Nanobody designs against UPF0235 protein MAMC_01972

The target was UPF0235 protein MAMC_01972 from Verrucomicrobiota.

Target sequence: MKGKETKSTQPSRSHSNRLIVRVVPNARRTEIAGGGDGVVRVRLQAPATEGRANEELIRFLAEVFGTRRSRVVLVRGEKAREKCLEIREWQGNGESAEGYAVRWAERAAALRGGSR

Starting nanobody, numbered sequentially along the chain: QVQLVESGGGLVQAGGSLRLSCAASGFTISDYTMAWFRRAPGKEREFVAAIGGYLGRTYYTDSVKGRFTISRDHAKNTVSLQMNSLRPEDTAVYYCARLPPFGDFTSRESYGYWGQGTRVTVSA

Predicted starting complex, target first:
């Protein structure tokens, strides 16, 4: 067990475990459409109904981060296109959740199978 | 205890088909990305296919696209690899693996749990 100071009271500037997402519902497939400048753009197949879109977003991001749904928490923007999500227990070793998501999308695009 | 047990390996002629199965216990497969890797004699394990936890999206290395299909059965808590149009180059020990959170699904170093492997031999 490494000796460690108490958790910093100064919030991280990037909030490395938080992800700002701009959502486009009613898309043909759920995918990350782009990222940068602090916002990840996500297309969702779910209909515009806010509860359905949020549920699909959480499930999709759980898959992206390889974690359980309970670790992906919608913190703000429940009724907005721009949403903030927190990835609980994030361990990125200096990589932000946004950086990870963009890198994941590049790999997924390169290796995607022939089905939807 | 997390356990992964592969089965279904064997000897098959080129052009033939084989179905591998990975029985998982100690966790629910839909909570994790699951993958198949393979190790040919004298080589390192290489990525073959993965299936994402919740949405079940599938990913394949280029050499197996169109020939291999990864799938899962939630009732049996199993992941399968259907291998069609087999070639001698597919000869390897095939391993089922579970990706921990935040891992790179193509990197063998990111995987924390592995099965014992099942041998596939494709004869000319």

All structures and binding effects described here are computed estimates that would need confirming by experiment.

The first design changed F to L at position 105 in the binder's CDR3, where the ring had rested against target W104, R107 and L111. Set against the starting nanobody, this variant was predicted to be a far weaker binder and was dropped. It had no reliable modelled placement on the target. Leucine may have been too small to cover that helical patch.

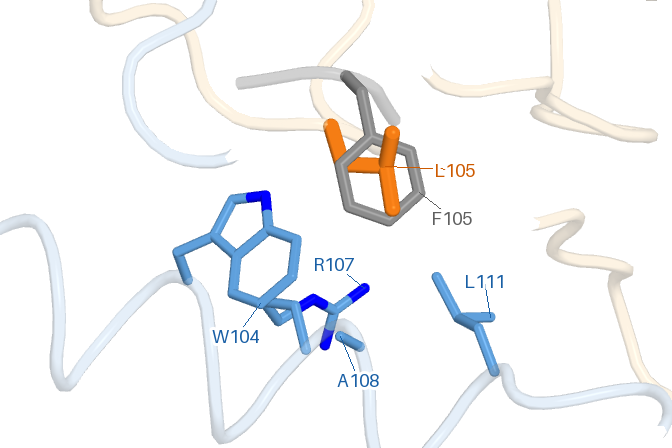
F to L at position 105, with the old side chain gray, the new one orange and target W104, R107, A108 and L111 blue. Only one of the repeated predictions is pictured each time, with dashes for its possible hydrogen bonds; the text counts only contacts that most of the models share.

The next design changed L to R at position 99, a CDR3 site with no steady target contact. The predicted bond with the target was stronger than in the starting nanobody, and this became the working design. Binder R99 formed hydrogen bonds to target Y100 and the backbone of target E63 and V64. Arginine's long reach and hydrogen-bond donors probably suited the carbonyls near the end of that helix, outweighing some packing lost by binder P101 and D104.

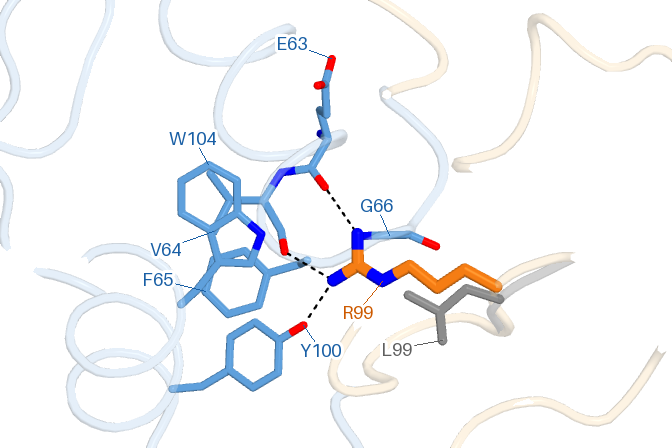
L to R at position 99, with target E63, V64, F65, G66, Y100 and W104.

G to L at position 103 replaced a CDR3 glycine whose backbone hydrogen-bonded to target Y100. The binder with this change was predicted to underperform the working design by a wide margin, so glycine stayed. No dependable complex emerged to show why, though a branched side chain could have disturbed the loop's shape.

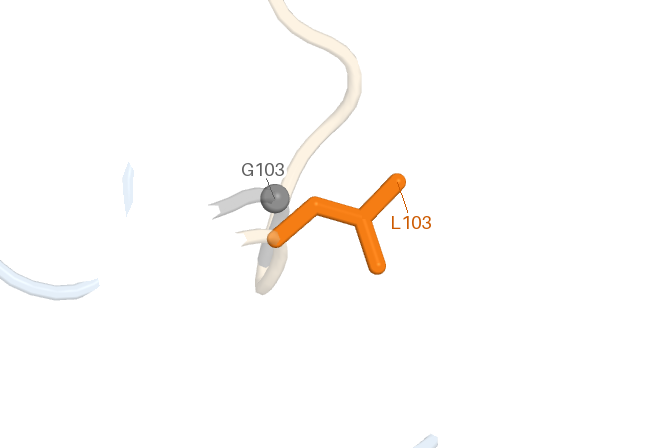
G to L at position 103, with no target residue near enough to draw.

S to G at position 110 removed a CDR3 side chain that had no steady contact with the target. Compared with the working design, the variant was a far weaker binder in the prediction and was set aside. Its position on the target was uncertain, and contacts did not explain the loss.

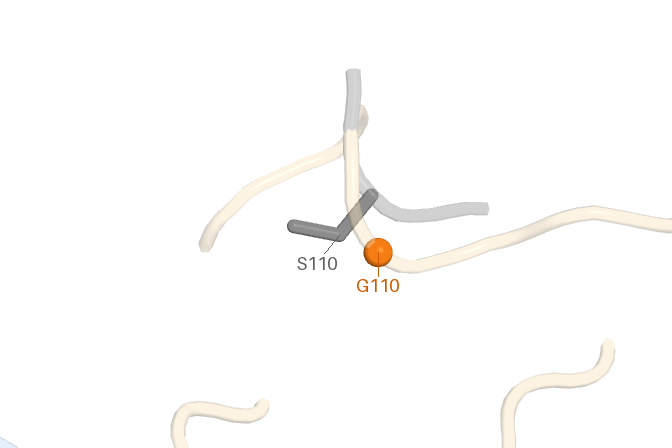
S to G at position 110, overlaid on the earlier pose, with no target residue in drawing range.

One design combined Y to M at position 59, R to E at position 99 and P to L at position 101. Binder Y59 had lain against target A108, L111 and R112, binder R99 had bonded to target E63, V64 and Y100, and binder P101 had grazed target F65 and G66. Predicted binding was far weaker than in the working design, and none of the changes was kept. There was no trustworthy pose. Glutamate would be a poor partner for backbone carbonyls, but its share of the loss could not be separated.

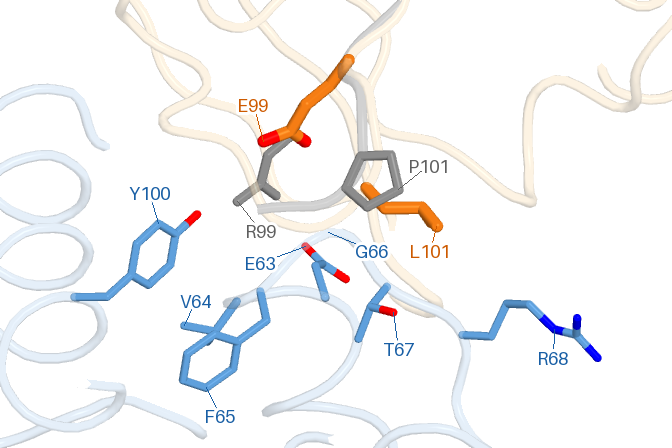
R to E at position 99 and P to L at position 101, overlaid on the earlier pose, with target E63 to R68 and Y100.

Y to Q at position 59 altered only the CDR2 tyrosine lying against target A108, L111 and R112. This binder was predicted to fall far short of the working design and was discarded. It could not be placed with confidence. Flexible, polar glutamine probably could not replace a broad ring on this partly nonpolar surface.

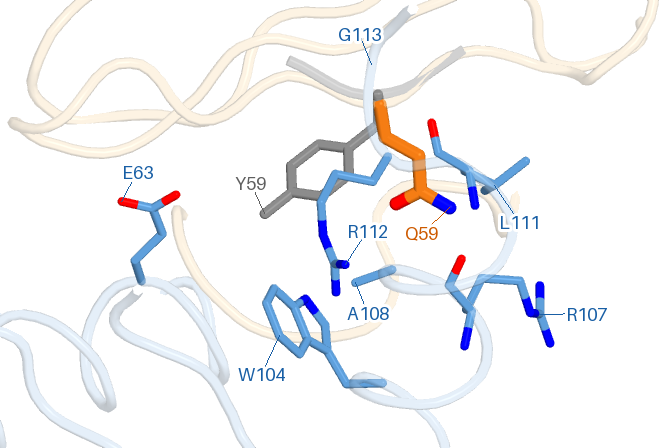
Y to Q at position 59, overlaid on the earlier pose, with target residues including W104, A108, L111 and R112.

P to R at position 100 replaced a CDR3 proline that only brushed target G66. Set against the working design, the variant was predicted to be a stronger binder and was carried forward. The arginine also only brushed G66, but binder Y54 gained packing with target E56 and binder P101 with target T67, while binder F47 lost contact with target L111. The benefit was probably indirect, perhaps from releasing proline's constraint on the loop.

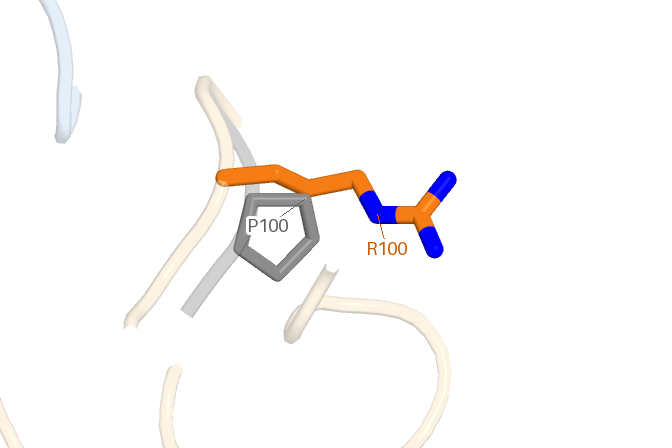
P to R at position 100, with no target residue near enough to draw.

G to L at position 103 was then tried in the updated working design, where the glycine backbone still bonded to target Y100. The computed bond with the target was weaker than with glycine, and the change was dropped. Leucine retained the backbone hydrogen bond and added no packing, so the contacts left the cost unexplained.

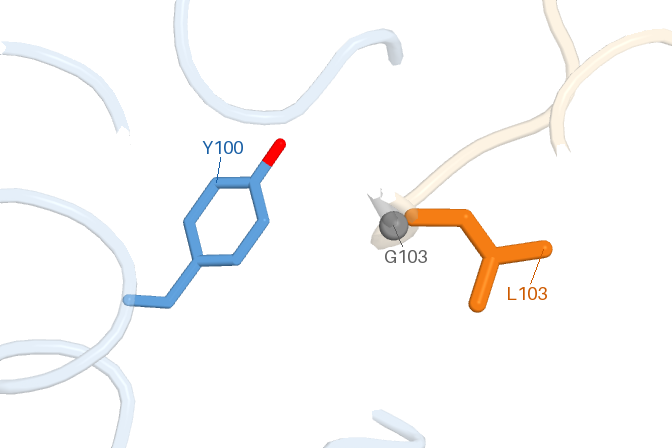
G to L at position 103, with target Y100.

F to N at position 102 replaced a CDR3 ring nestled among target F65, T67, I87, E89, W90 and Q91, with a backbone hydrogen bond to F65. The binder with asparagine was predicted to underperform the working design and was not kept. Binder N102 made only glancing contact with target F65 and W90, and binder R99 lost its bonds to the target backbone. A new salt bridge from binder D31 to target R69 apparently could not make up for vacating this largely hydrophobic site.

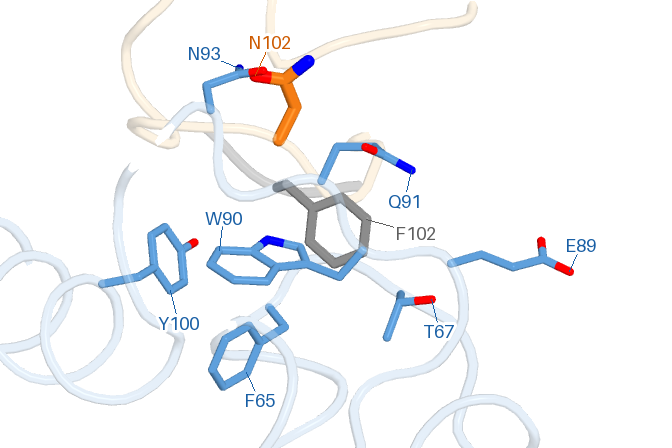
F to N at position 102, with target residues including F65, T67, E89, W90 and Q91.

A CDR2 design combined Y to F at position 54, R to Y at position 57 and Y to R at position 59. Binder Y54 had touched target E56, R59, F60 and E63, binder R57 had bonded to the backbone of target T30, and binder Y59 had covered target A108, L111 and R112. Against the working design, this was a far weaker predicted binder and was rejected. No reliable pose was found. Losing binder Y59 was a plausible cause, given the earlier glutamine result, but the other changes could have contributed.

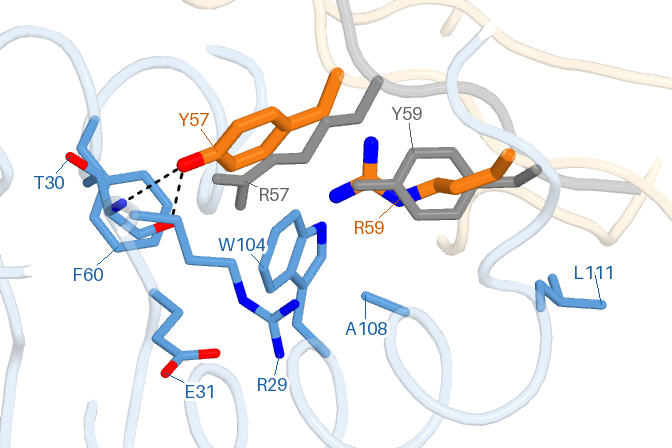
R to Y at position 57 and Y to R at position 59, with target residues including R29, T30, A108 and L111.

T to Y at position 106 enlarged a CDR3 residue that hydrogen-bonded to and leaned on target R107. The predicted bond with the target was about as strong as in the working design, which kept threonine. The tyrosine hydrogen-bonded to target R103 and lay against target R107 and L111. Binder G103 lost its bond to target Y100, and binder Y54 exchanged some partners, so gains and losses may have cancelled.

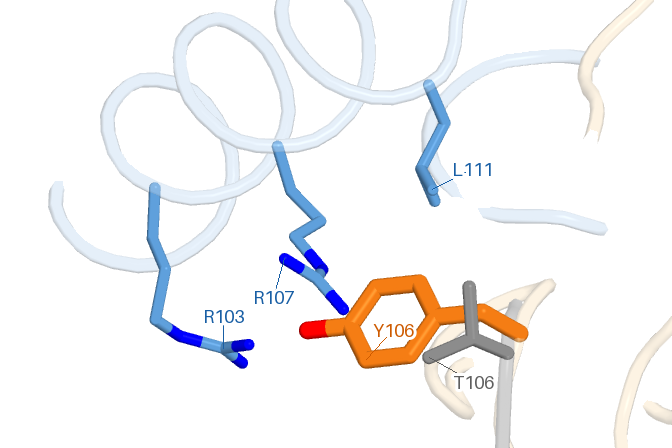
T to Y at position 106, with target R103, R107 and L111.

Another design combined I to F at position 29 in CDR1 with R to P at position 108 and S to G at position 110 in CDR3. None of the old residues had a steady target contact. This binder was predicted to outbind the working design, and all three changes were carried forward. The new residues made no steady contact either. Elsewhere, binder D31 and Y54 gained packing with target R68, and Y54 also reached target A62 while leaving target E56 and F60. The loops may have settled differently, but no single change could be credited. Glycine at binder position 110 had been very costly alone, so its effect appeared to depend on the surrounding sequence.

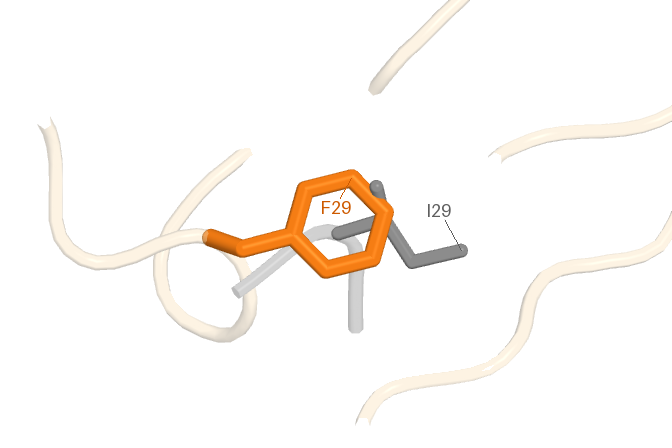
I to F at position 29, with no target residue in drawing range.

R to S at position 57 shortened a CDR2 residue that touched target T30 and bonded to its backbone, close to the like charge of target R29. Set against the working design, the variant was predicted to be a roughly equivalent binder and was not adopted. Serine hydrogen-bonded to target E63 instead. That bond and reduced repulsion may have balanced the lost contacts.

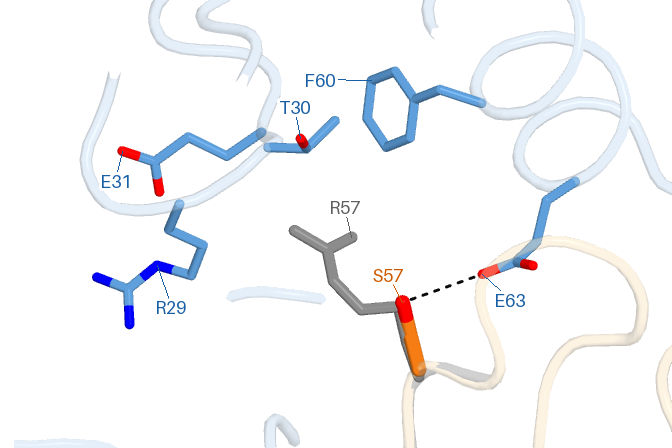
R to S at position 57, with target R29, T30, E31, F60 and E63.

R to T at position 100 replaced the arginine that skimmed target G66. Modelled binding was about as strong as in the working design, and arginine stayed. Threonine made the same faint contact, and binder P101 regained packing with target T67. This suggested that the earlier gain here owed more to removing proline than to adding charge.

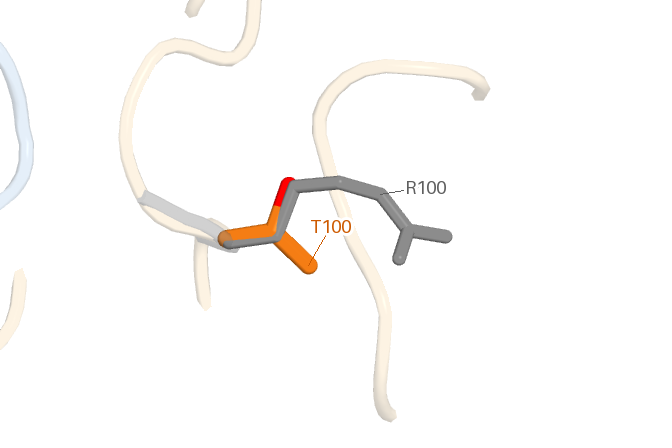
R to T at position 100, with no target residue near enough to draw.

L to P at position 55, R to S at position 57 and G to E at position 103 came together. Binder L55 had rested on target T30, R59 and F60, with a backbone bond to target E63, while binder R57 and G103 had bonded to target T30 and Y100, respectively. This binder was predicted to underperform the working design and was dropped. Proline kept only the contact with target R59, serine grazed target E63, and glutamate preserved the backbone bond to target Y100. Binder Y54 also lost its bond to target E63. Proline, which has no backbone NH to donate, was a likely contributor, though it was not tested alone.

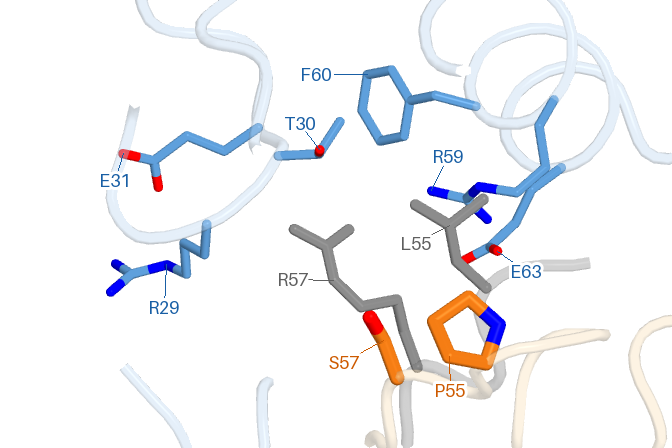
L to P at position 55 and R to S at position 57, with target residues including T30, R59, F60 and E63.

The next design combined Y to R at position 32, G to E at position 52 and F to L at position 102. Binder Y32 and G52 had lightly touched target R68 and E63, respectively, and binder F102 had filled the site around target F65 and W90. The predicted bond with the target was far weaker than in the working design, and nothing was retained. Binder R32 bonded to the backbone of target G66 but sat near target R68, and binder E52 pressed against target E63. Leucine kept the backbone bond to target F65 but lost target T67, I87 and E89. Like-charge repulsion and thinner packing may both have mattered.

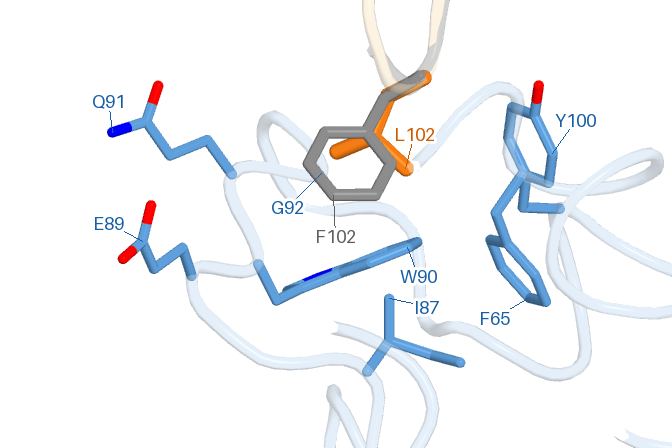
F to L at position 102, with target residues including F65, I87, E89, W90 and Q91.

D to K at position 31, R to Y at position 57 and F to S at position 102 replaced residues that had contacted target R68, target T30 and the site around target F65 and W90, respectively. This binder was predicted to trail the working design by a large margin and was discarded. Lysine made no steady contact, while tyrosine lay against target R29 and T30. Serine hydrogen-bonded to target W90 and the F65 backbone but gave up most of the ring's packing. Polar bonds seemed a poor substitute there, although the charge reversal near target R68 could also have hurt.

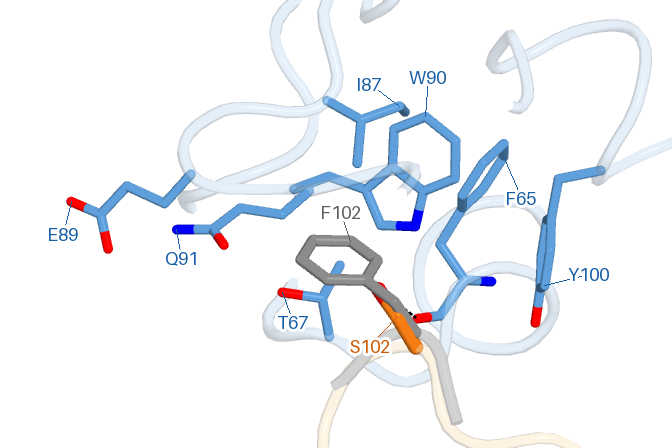
F to S at position 102, with target residues including F65, T67, I87 and W90.

R to Y at position 57 was also made alone, replacing the arginine that bonded to target T30 near target R29. Compared with the working design, the variant was an approximately equivalent binder in the prediction and was not adopted. Tyrosine kept the bond to the T30 backbone, packed against both target residues and hydrogen-bonded to target Q45. Since these additions brought no clear gain, the position appeared tolerant, and this change alone was unlikely to explain the losses in the combined designs.

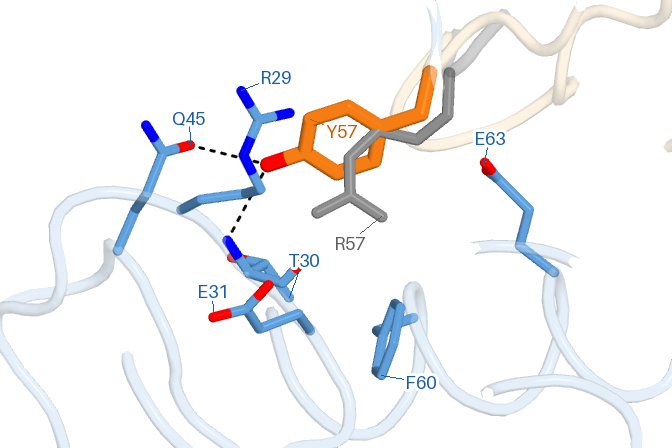
R to Y at position 57, with target R29, T30, E31, Q45, F60 and E63.

G to R at position 103 put a long side chain on the residue whose backbone bonded to target Y100. The computed bond with the target was about as strong as in the working design, so glycine remained. The backbone bond persisted, and binder P101 gained packing with target G66 and T67. Size alone therefore seemed not to explain the leucine results, and a flexible, polar side chain may have been easier to accommodate.

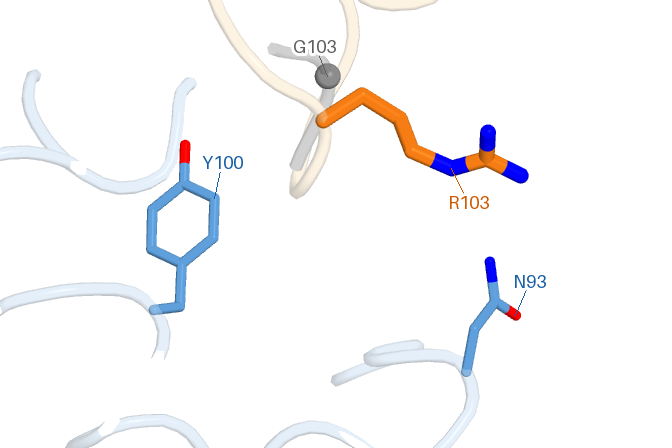
G to R at position 103, with target N93 and Y100.

The best design overall carried I to F at position 29, L to R at position 99, P to R at position 100, R to P at position 108 and S to G at position 110. It was predicted to bind far better than the starting nanobody, with a confidently modelled interface.

Final sequence: QVQLVESGGGLVQAGGSLRLSCAASGFTFSDYTMAWFRRAPGKEREFVAAIGGYLGRTYYTDSVKGRFTISRDHAKNTVSLQMNSLRPEDTAVYYCARRRPFGDFTSPEGYGYWGQGTRVTVSA

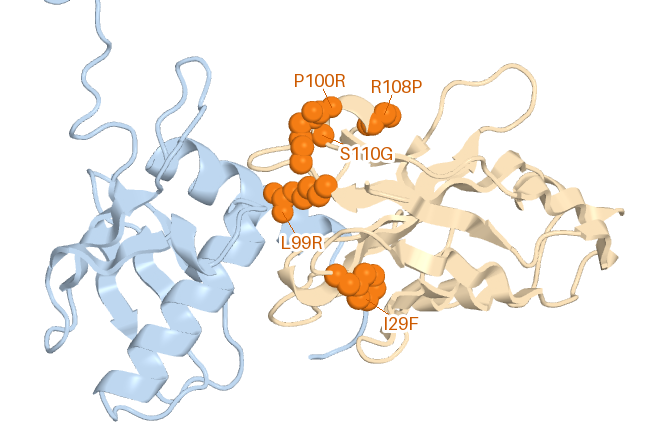
The whole final complex, with the target pale blue, the binder pale orange and side chains that differ from the start as orange spheres.

The predictions favored aromatic residues at the binder's main packing sites: F102 against target F65, I87 and W90, F105 against target W104, R107 and L111, and Y59 against target A108, L111 and R112. They also favored arginine at binder position 99, hydrogen-bonding to target Y100 and the backbone of target E63 and V64. The best design preserved backbone bonds from binder Y54 and L55 to target E63, along with a salt bridge from binder D104 to target R107.

There was more freedom at binder position 57 (R, S or Y), 100 (R or T in preference to P), 103 (G or R, but not L) and 106 (T or Y). Binder F29, P108 and G110 were supported only as a set. The predictions argued against smaller or polar replacements for the three aromatic residues and, less directly because the evidence came from combined changes, against proline at binder position 55, negative charge beside target E63 and positive charge beside target R68.